# Mutating a minibinder against an Aha1-like domain

The starting design is a 70-residue minibinder that faces its target with three helices. The target is an Activator of Hsp90 ATPase homologue 1/2-like C-terminal domain-containing protein. No experiment stands behind these structures or binding outcomes; all are computed predictions.

Target sequence: MTETYVATATITIDAAPSHVWSVLTDRDAIKEFMFGTEVSTDWIVGGPIIWRGMWEGREYQDRGTILELEPGQRFVHTHFSGLSGQDDKPENYHTLTWTLDESEAGKTQLTLSQDNNATPEEAEHSKAMWESLVKSVKEIAERA

Starting design: GDDDDVDADGLTKKQLRKLQRKAKELPDEFFRRLKAGEDTDEVIDWLNAEMRKLPASAASSGYPYLLRNQ

In the binder's first helix, F30 and F31 rest on target A128 and H125, while K24 pairs with target E56. The second helix sets I44 and N48 against target S132 and forms salt bridges from D45 and R52 to target K135 and E139. The third lies across target M34, F35, W55, Y60, M129 and W130. Each design is compared with the working design, the best so far.

## 1. D41E/I44P/L67P

Is this variant predicted to hold onto the target as well as before?

Result: No, it holds on less well, with no reliable pose. I44 normally packs against target E131, S132 and K135, and L67 against target M129 and W130, while D41 only grazes the target. Proline lacks a backbone NH, so it may disrupt both helices.

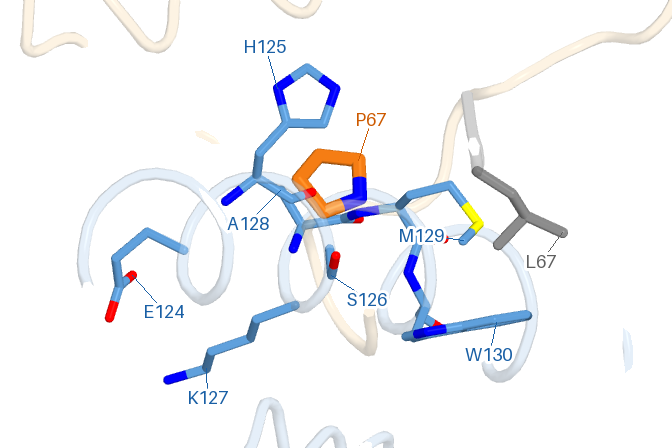
L67P overlaid near target M129 and W130, with the old side chain gray, the new one orange and target residues blue. These views use one predicted model apiece and draw its polar contacts as dashes; a bond that most other predictions lack is treated as absent in the text.

## 2. F30Y/L47S

In the model, does F30Y/L47S tighten or loosen the complex?

Result: It loosens the complex, leaving its placement uncertain. F30 ordinarily rests on target A128, and L47 brushes target S132. Both mutations add a hydroxyl, which may weaken a nonpolar patch.

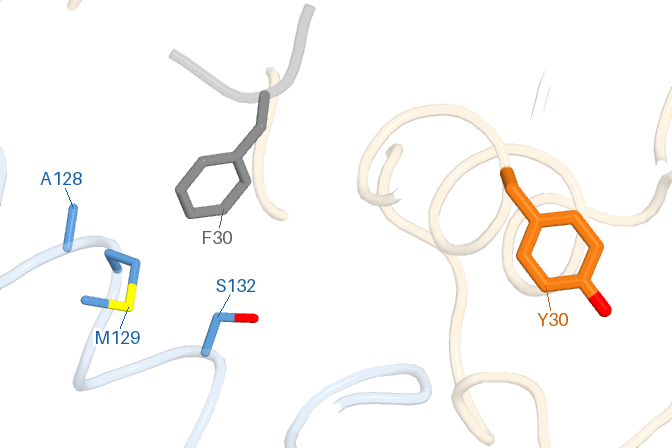
F30Y overlaid beside target A128, M129 and S132.

## 3. L47Y/G62A/R68L

Is this variant a predicted downgrade?

Result: No, a large upgrade, and it becomes the working design. The pose shifts. In helix 2, Y47 reaches target M129, and in helix 3, A62 touches target M34 where glycine had no lasting contact. Position 68 gives up a faint contact with target L83. Binder N48 and R52 gain packing on target F35 as A59 loses it. Added nonpolar contact and alanine's preference for helices may both help, though neither is tested alone.

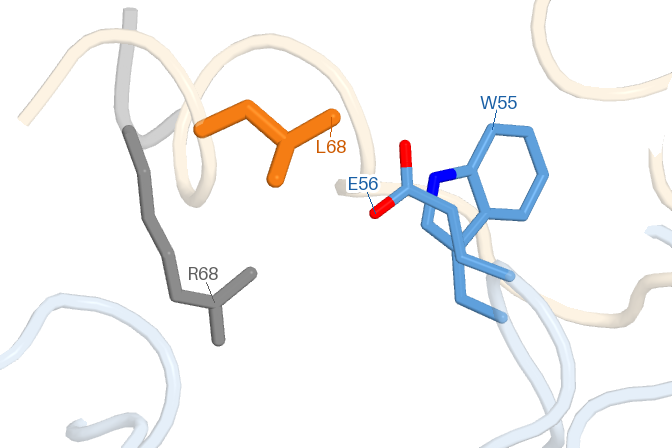
R68L near target W55 and E56, with the old binder overlaid on the new pose.

## 4. P27L/Y63W

Going by the predictions, should this pair be avoided here?

Result: Yes, predicted binding drops sharply. L27 packs on target W55 and M129, where proline only skimmed W55. W63 keeps tyrosine's contacts with target H79 and W130 and adds M34, W51 and L96. Binder K24 loses its salt bridge to target E56, and Y47 leaves target M129. With so much packing gained, the contacts do not readily explain the drop.

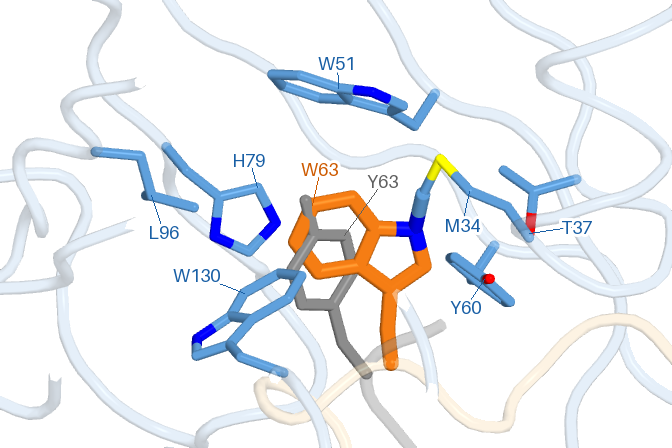
Y63W among target M34, W51, H79, L96 and W130.

## 5. D45G/S61P

Does D45G/S61P improve predicted recognition of the target?

Result: No, recognition worsens greatly, and no clear pose emerges. Glycine removes the charge that pairs D45 with target K135. Proline may disturb the backbone at 61, which otherwise hydrogen-bonds to target T37. Both also tend to destabilize helices.

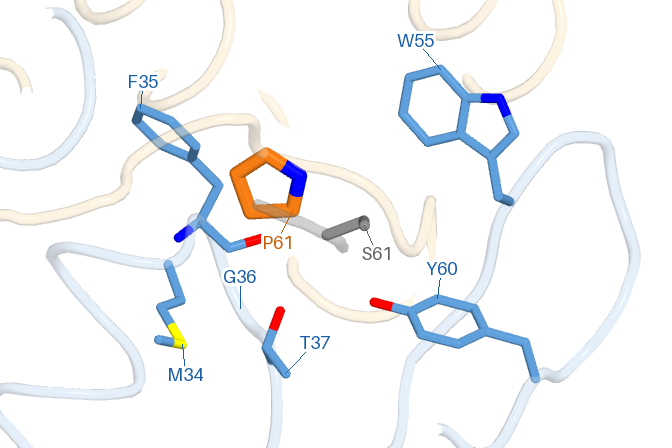
S61P overlaid near target G36, T37 and W55.

## 6. S57Y/A59V

Is this variant expected to bind more tightly than the working design?

Result: No; predicted binding is much weaker, without a settled arrangement. S57 sits at the edge of target M54, and A59 against target W55. Larger side chains may crowd this stretch of helix 3.

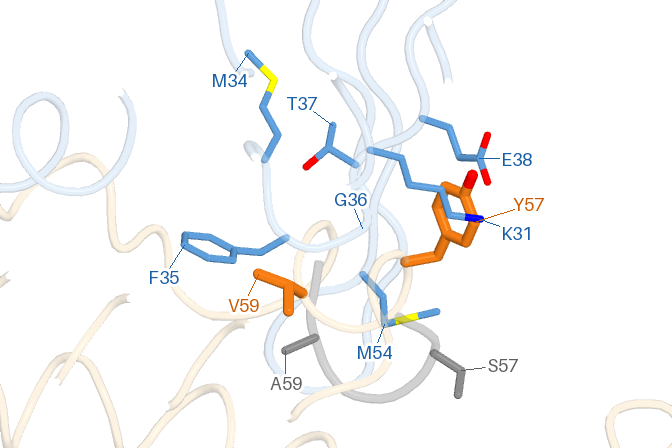
S57Y/A59V overlaid near target F35, G36 and M54.

## 7. Q20N/F30W

Does the modelled Q20N/F30W variant keep its hold on the target?

Result: No, it holds on far less well, and the model cannot place it reliably. Q20 only brushes target M54 and G57, whereas F30 packs on target A128 and M129. Tryptophan may be too bulky there.

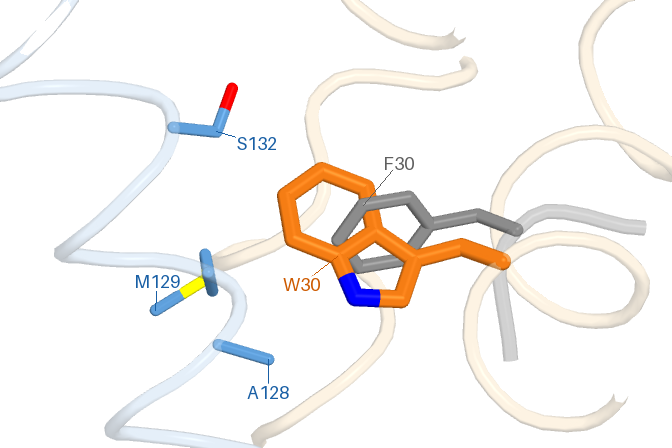
F30W beside target A128, M129 and S132.

## 8. F30Y/I44R/A62F

Do these mutations tighten or loosen the computed complex?

Result: They loosen it greatly, leaving no dependable pose. F30 gains a hydroxyl again, I44 becomes positively charged beside target K135, and a large ring replaces the methyl touching target M34. Polarity, repulsion or crowding could each be responsible.

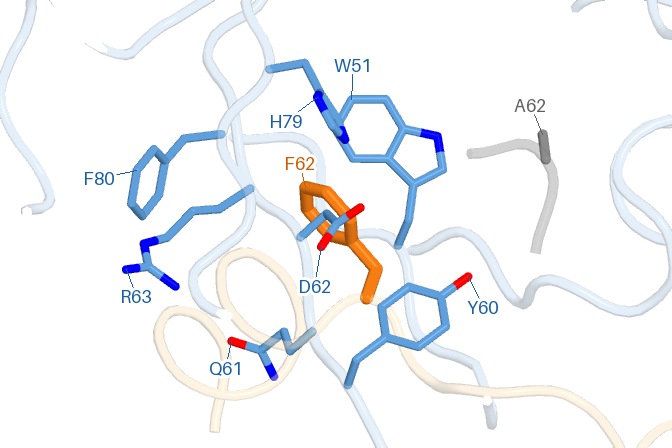
A62F overlaid near target W51, Y60 and H79.

## 9. D45A/N48K

Does the model rate D45A/N48K a downgrade?

Result: Yes, a large one, with the binder's position unresolved. Alanine cannot form D45's salt bridge to target K135. Lysine is probably a poor substitute for N48, whose short amide hydrogen-bonds to both the backbone and side chain of target S132.

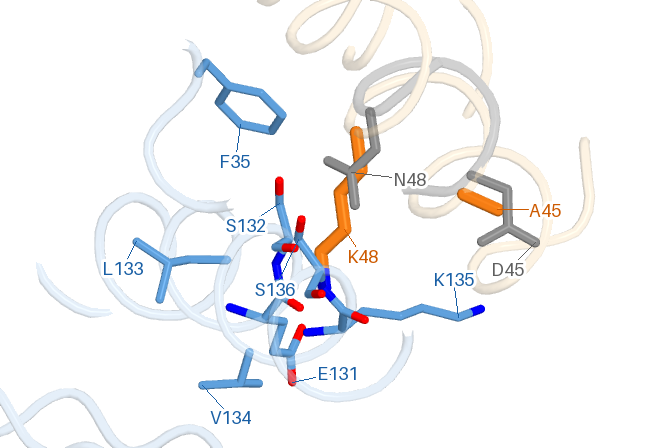
D45A/N48K overlaid near target F35, S132 and K135.

## 10. F31I/Y63K/N69Q

Should F31I/Y63K/N69Q be avoided?

Result: Yes, predicted binding drops, and the pose shifts. I31 keeps target H125 but loses M129. K63 trades packing on target H79 and W130 for contact with target Y60, a salt bridge to target D62 and a hydrogen bond to target S81. Loop position 69 makes no lasting contact either way. The new polar bonds apparently do not repay the lost aromatic packing.

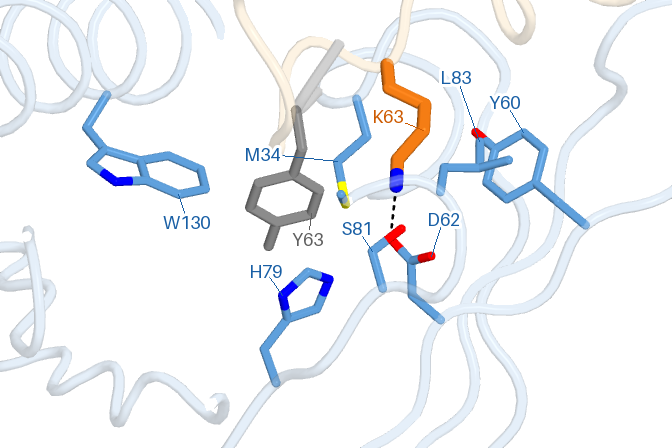
Y63K among target Y60, D62, S81 and W130.

## 11. A23M/N69L

Does A23M/N69L improve recognition in the model?

Result: No, computed recognition is far worse, with no convincing pose. A23 only grazes target W55, and N69 has no stable partner, so the contacts say little about why.

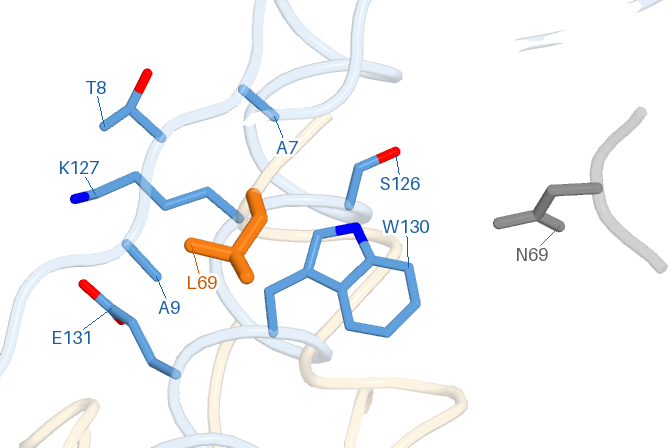
N69L overlaid near target S126, K127 and W130.

## 12. S60V/S61A

Is S60V/S61A predicted to bind more tightly?

Result: No; it is predicted to be much weaker, and its placement is unclear. In the working design, binder S60 packs on target G36 and hydrogen-bonds with target M54 and Y60, while S61's backbone bonds to target T37. Losing a hydroxyl and adding a branch at 60 may upset this close network.

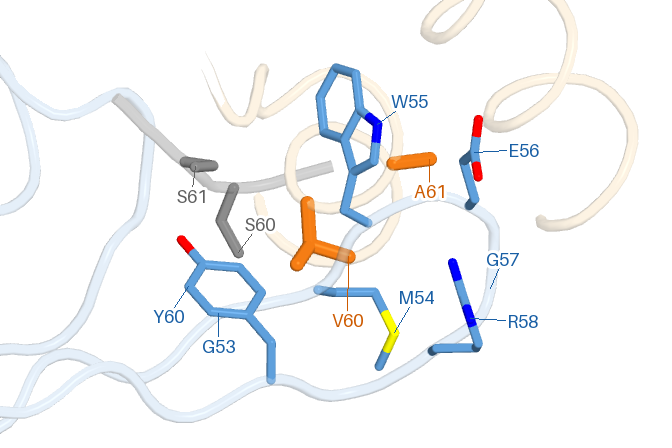
S60V/S61A overlaid near target M54, W55 and Y60.

## 13. F30L/Y47E

Is this variant expected to hold on as well as the working design?

Result: No, far less well, and no firm pose is found. The rings of F30 and Y47 both cover target M129. Leucine offers less surface, and glutamate is probably unwelcome against methionine's nonpolar side chain.

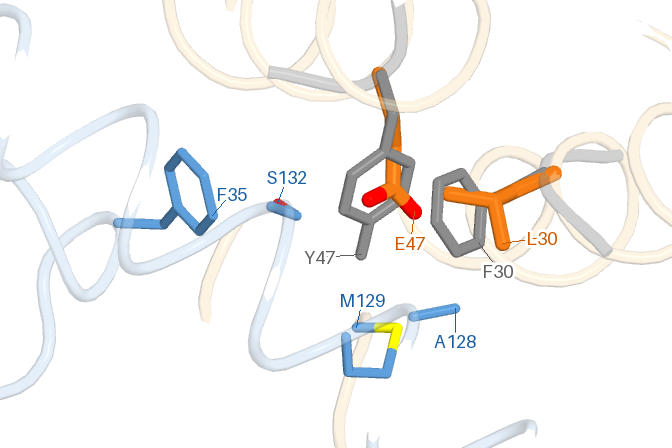
F30L/Y47E overlaid near target F35, A128 and M129.

## 14. F30K/S60F/L67K

Is the modelled complex tighter or looser with these mutations?

Result: Much looser, with no trustworthy arrangement. Lysine puts a charge in F30's nonpolar spot, and phenylalanine may not fit where S60 meets the target's backbone. L67 has no regular contact to lose in the working design.

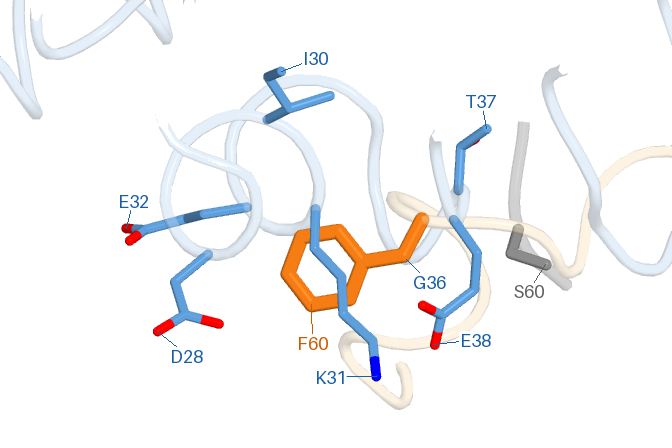
S60F overlaid near target K31, G36 and T37.

## 15. Q20E/Y63W

Is Q20E/Y63W a predicted downgrade?

Result: No, an upgrade, and both mutations are carried forward. Position 20 loses its faint contacts. In a shifted pose, W63 packs on target M34, Y60, W130 and L133 and hydrogen-bonds to target D62, while binder A59 and S60 engage target F35.

The K24 salt bridge and Y47's packing on target M129 vanish, as in design 4, so those losses alone are unlikely to explain that result. The tryptophan sits differently here, suggesting that its value depends on the pose and the accompanying mutation.

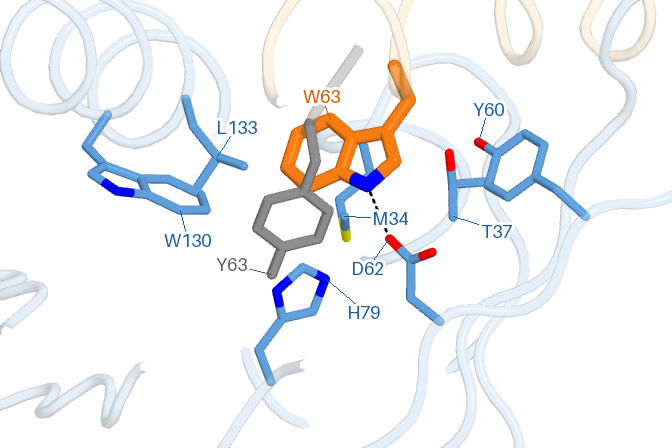
Y63W among target M34, D62, W130 and L133, with the old binder overlaid on the new pose.

## 16. I44L/S61T

Do the predictions argue for avoiding I44L/S61T?

Result: Yes, computed binding falls steeply, and the pose becomes uncertain. I44 lies against target E131, S132 and K135, and S61 shares a backbone hydrogen bond with target M54. Both mutations are conservative, hinting that exact shape matters at one site or both.

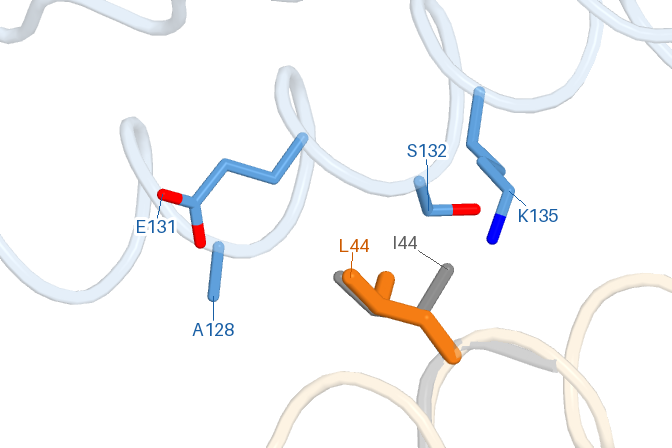
I44L overlaid beside target E131, S132 and K135.

## 17. S60A/N69S

Does S60A/N69S improve predicted recognition?

Result: No, recognition worsens. Binder S60 hydrogen-bonds with target F35, M54 and Y60, but alanine keeps only glancing contacts. Position 69, which now packs on and hydrogen-bonds to target H125, only skims it as serine. Either loss could account for the decline.

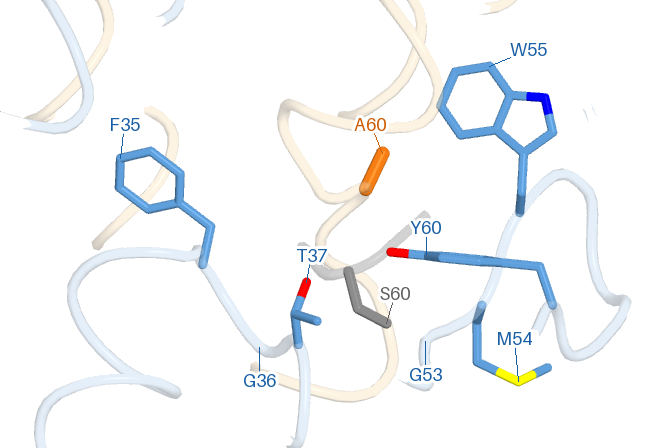
S60A among target F35, G36, M54 and Y60.

## 18. P27L/L68R

Is this variant predicted to bind more tightly than the working design?

Result: Yes, it is, and it becomes the working design. L27 packs on target M129, where proline had no lasting contact. The restored R68 swaps leucine's packing on target L83 and S84 for a hydrogen bond to L83's backbone. Binder E20 bonds to the backbone of target E56, and Y47 moves onto target F35 as N48 and R52 leave it. Covering M129 plausibly helps, although design 4 shows that L27 is no guarantee.

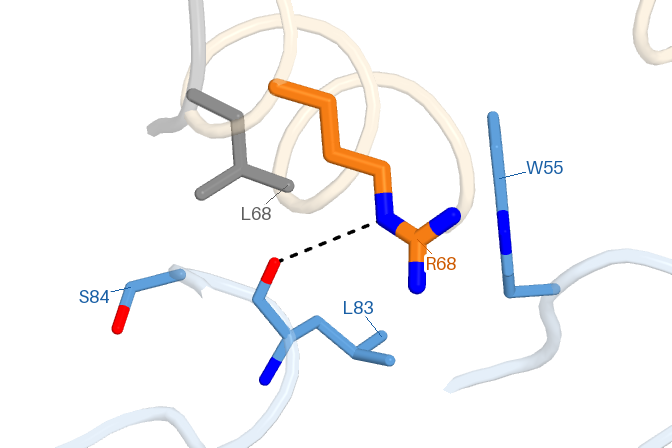
L68R beside target W55, L83 and S84.

## 19. D45E/S61L/Y65F

Does this variant hold on as well as before in the model?

Result: No, far less well, with no assured pose. Glutamate keeps the charge but lengthens the side chain that pairs with target K135. S61 and Y65 both rest on target W55, where leucine's bulk or the missing hydroxyls may spoil the fit.

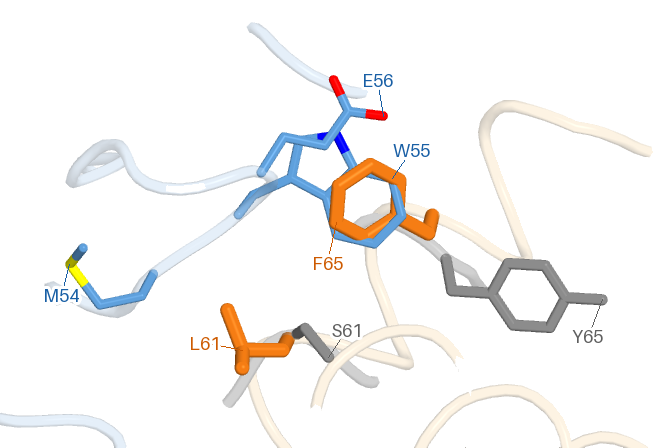
S61L/Y65F overlaid near target M54, W55 and E56.

## What the target wants

Design 18 is the best overall, with a confidently modelled interface and a predicted result far better than the start. Its net mutations are Q20E/P27L/L47Y/G62A/Y63W.

Final design: GDDDDVDADGLTKKQLRKLERKAKELLDEFFRRLKAGEDTDEVIDWYNAEMRKLPASAASSAWPYLLRNQ

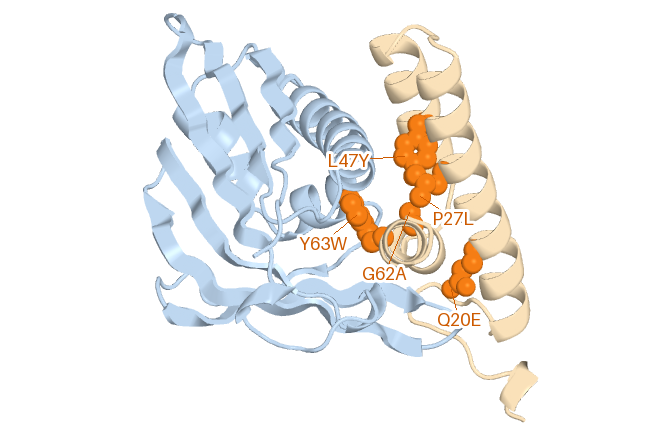
The final complex, with the target pale blue, the binder pale orange and the mutated side chains as orange spheres.

The predictions favor nonpolar cover for target M129, supplied by binder L27, F30, F31 and L66, and for target F35, supplied by binder Y47, M51 and A59. Position 63 suits a large aromatic, here tryptophan reaching target M34, W130 and L133. Binder P64 and Y65 rest on target W55.

Along helix 2, the predictions favor keeping I44 and N48 against target S132, with D45 and R52 opposite target K135 and E139. In helix 3 they favor small residues from 59 to 62, particularly serine at 60 for hydrogen bonds to the target's backbone.

They disfavor new prolines in helices 2 and 3, bulk around binder S60, and charges on the nonpolar patch. Every design that replaces F30, I44, D45, S60 or S61 fares worse, although these mutations always come with others, so each position's share remains an inference.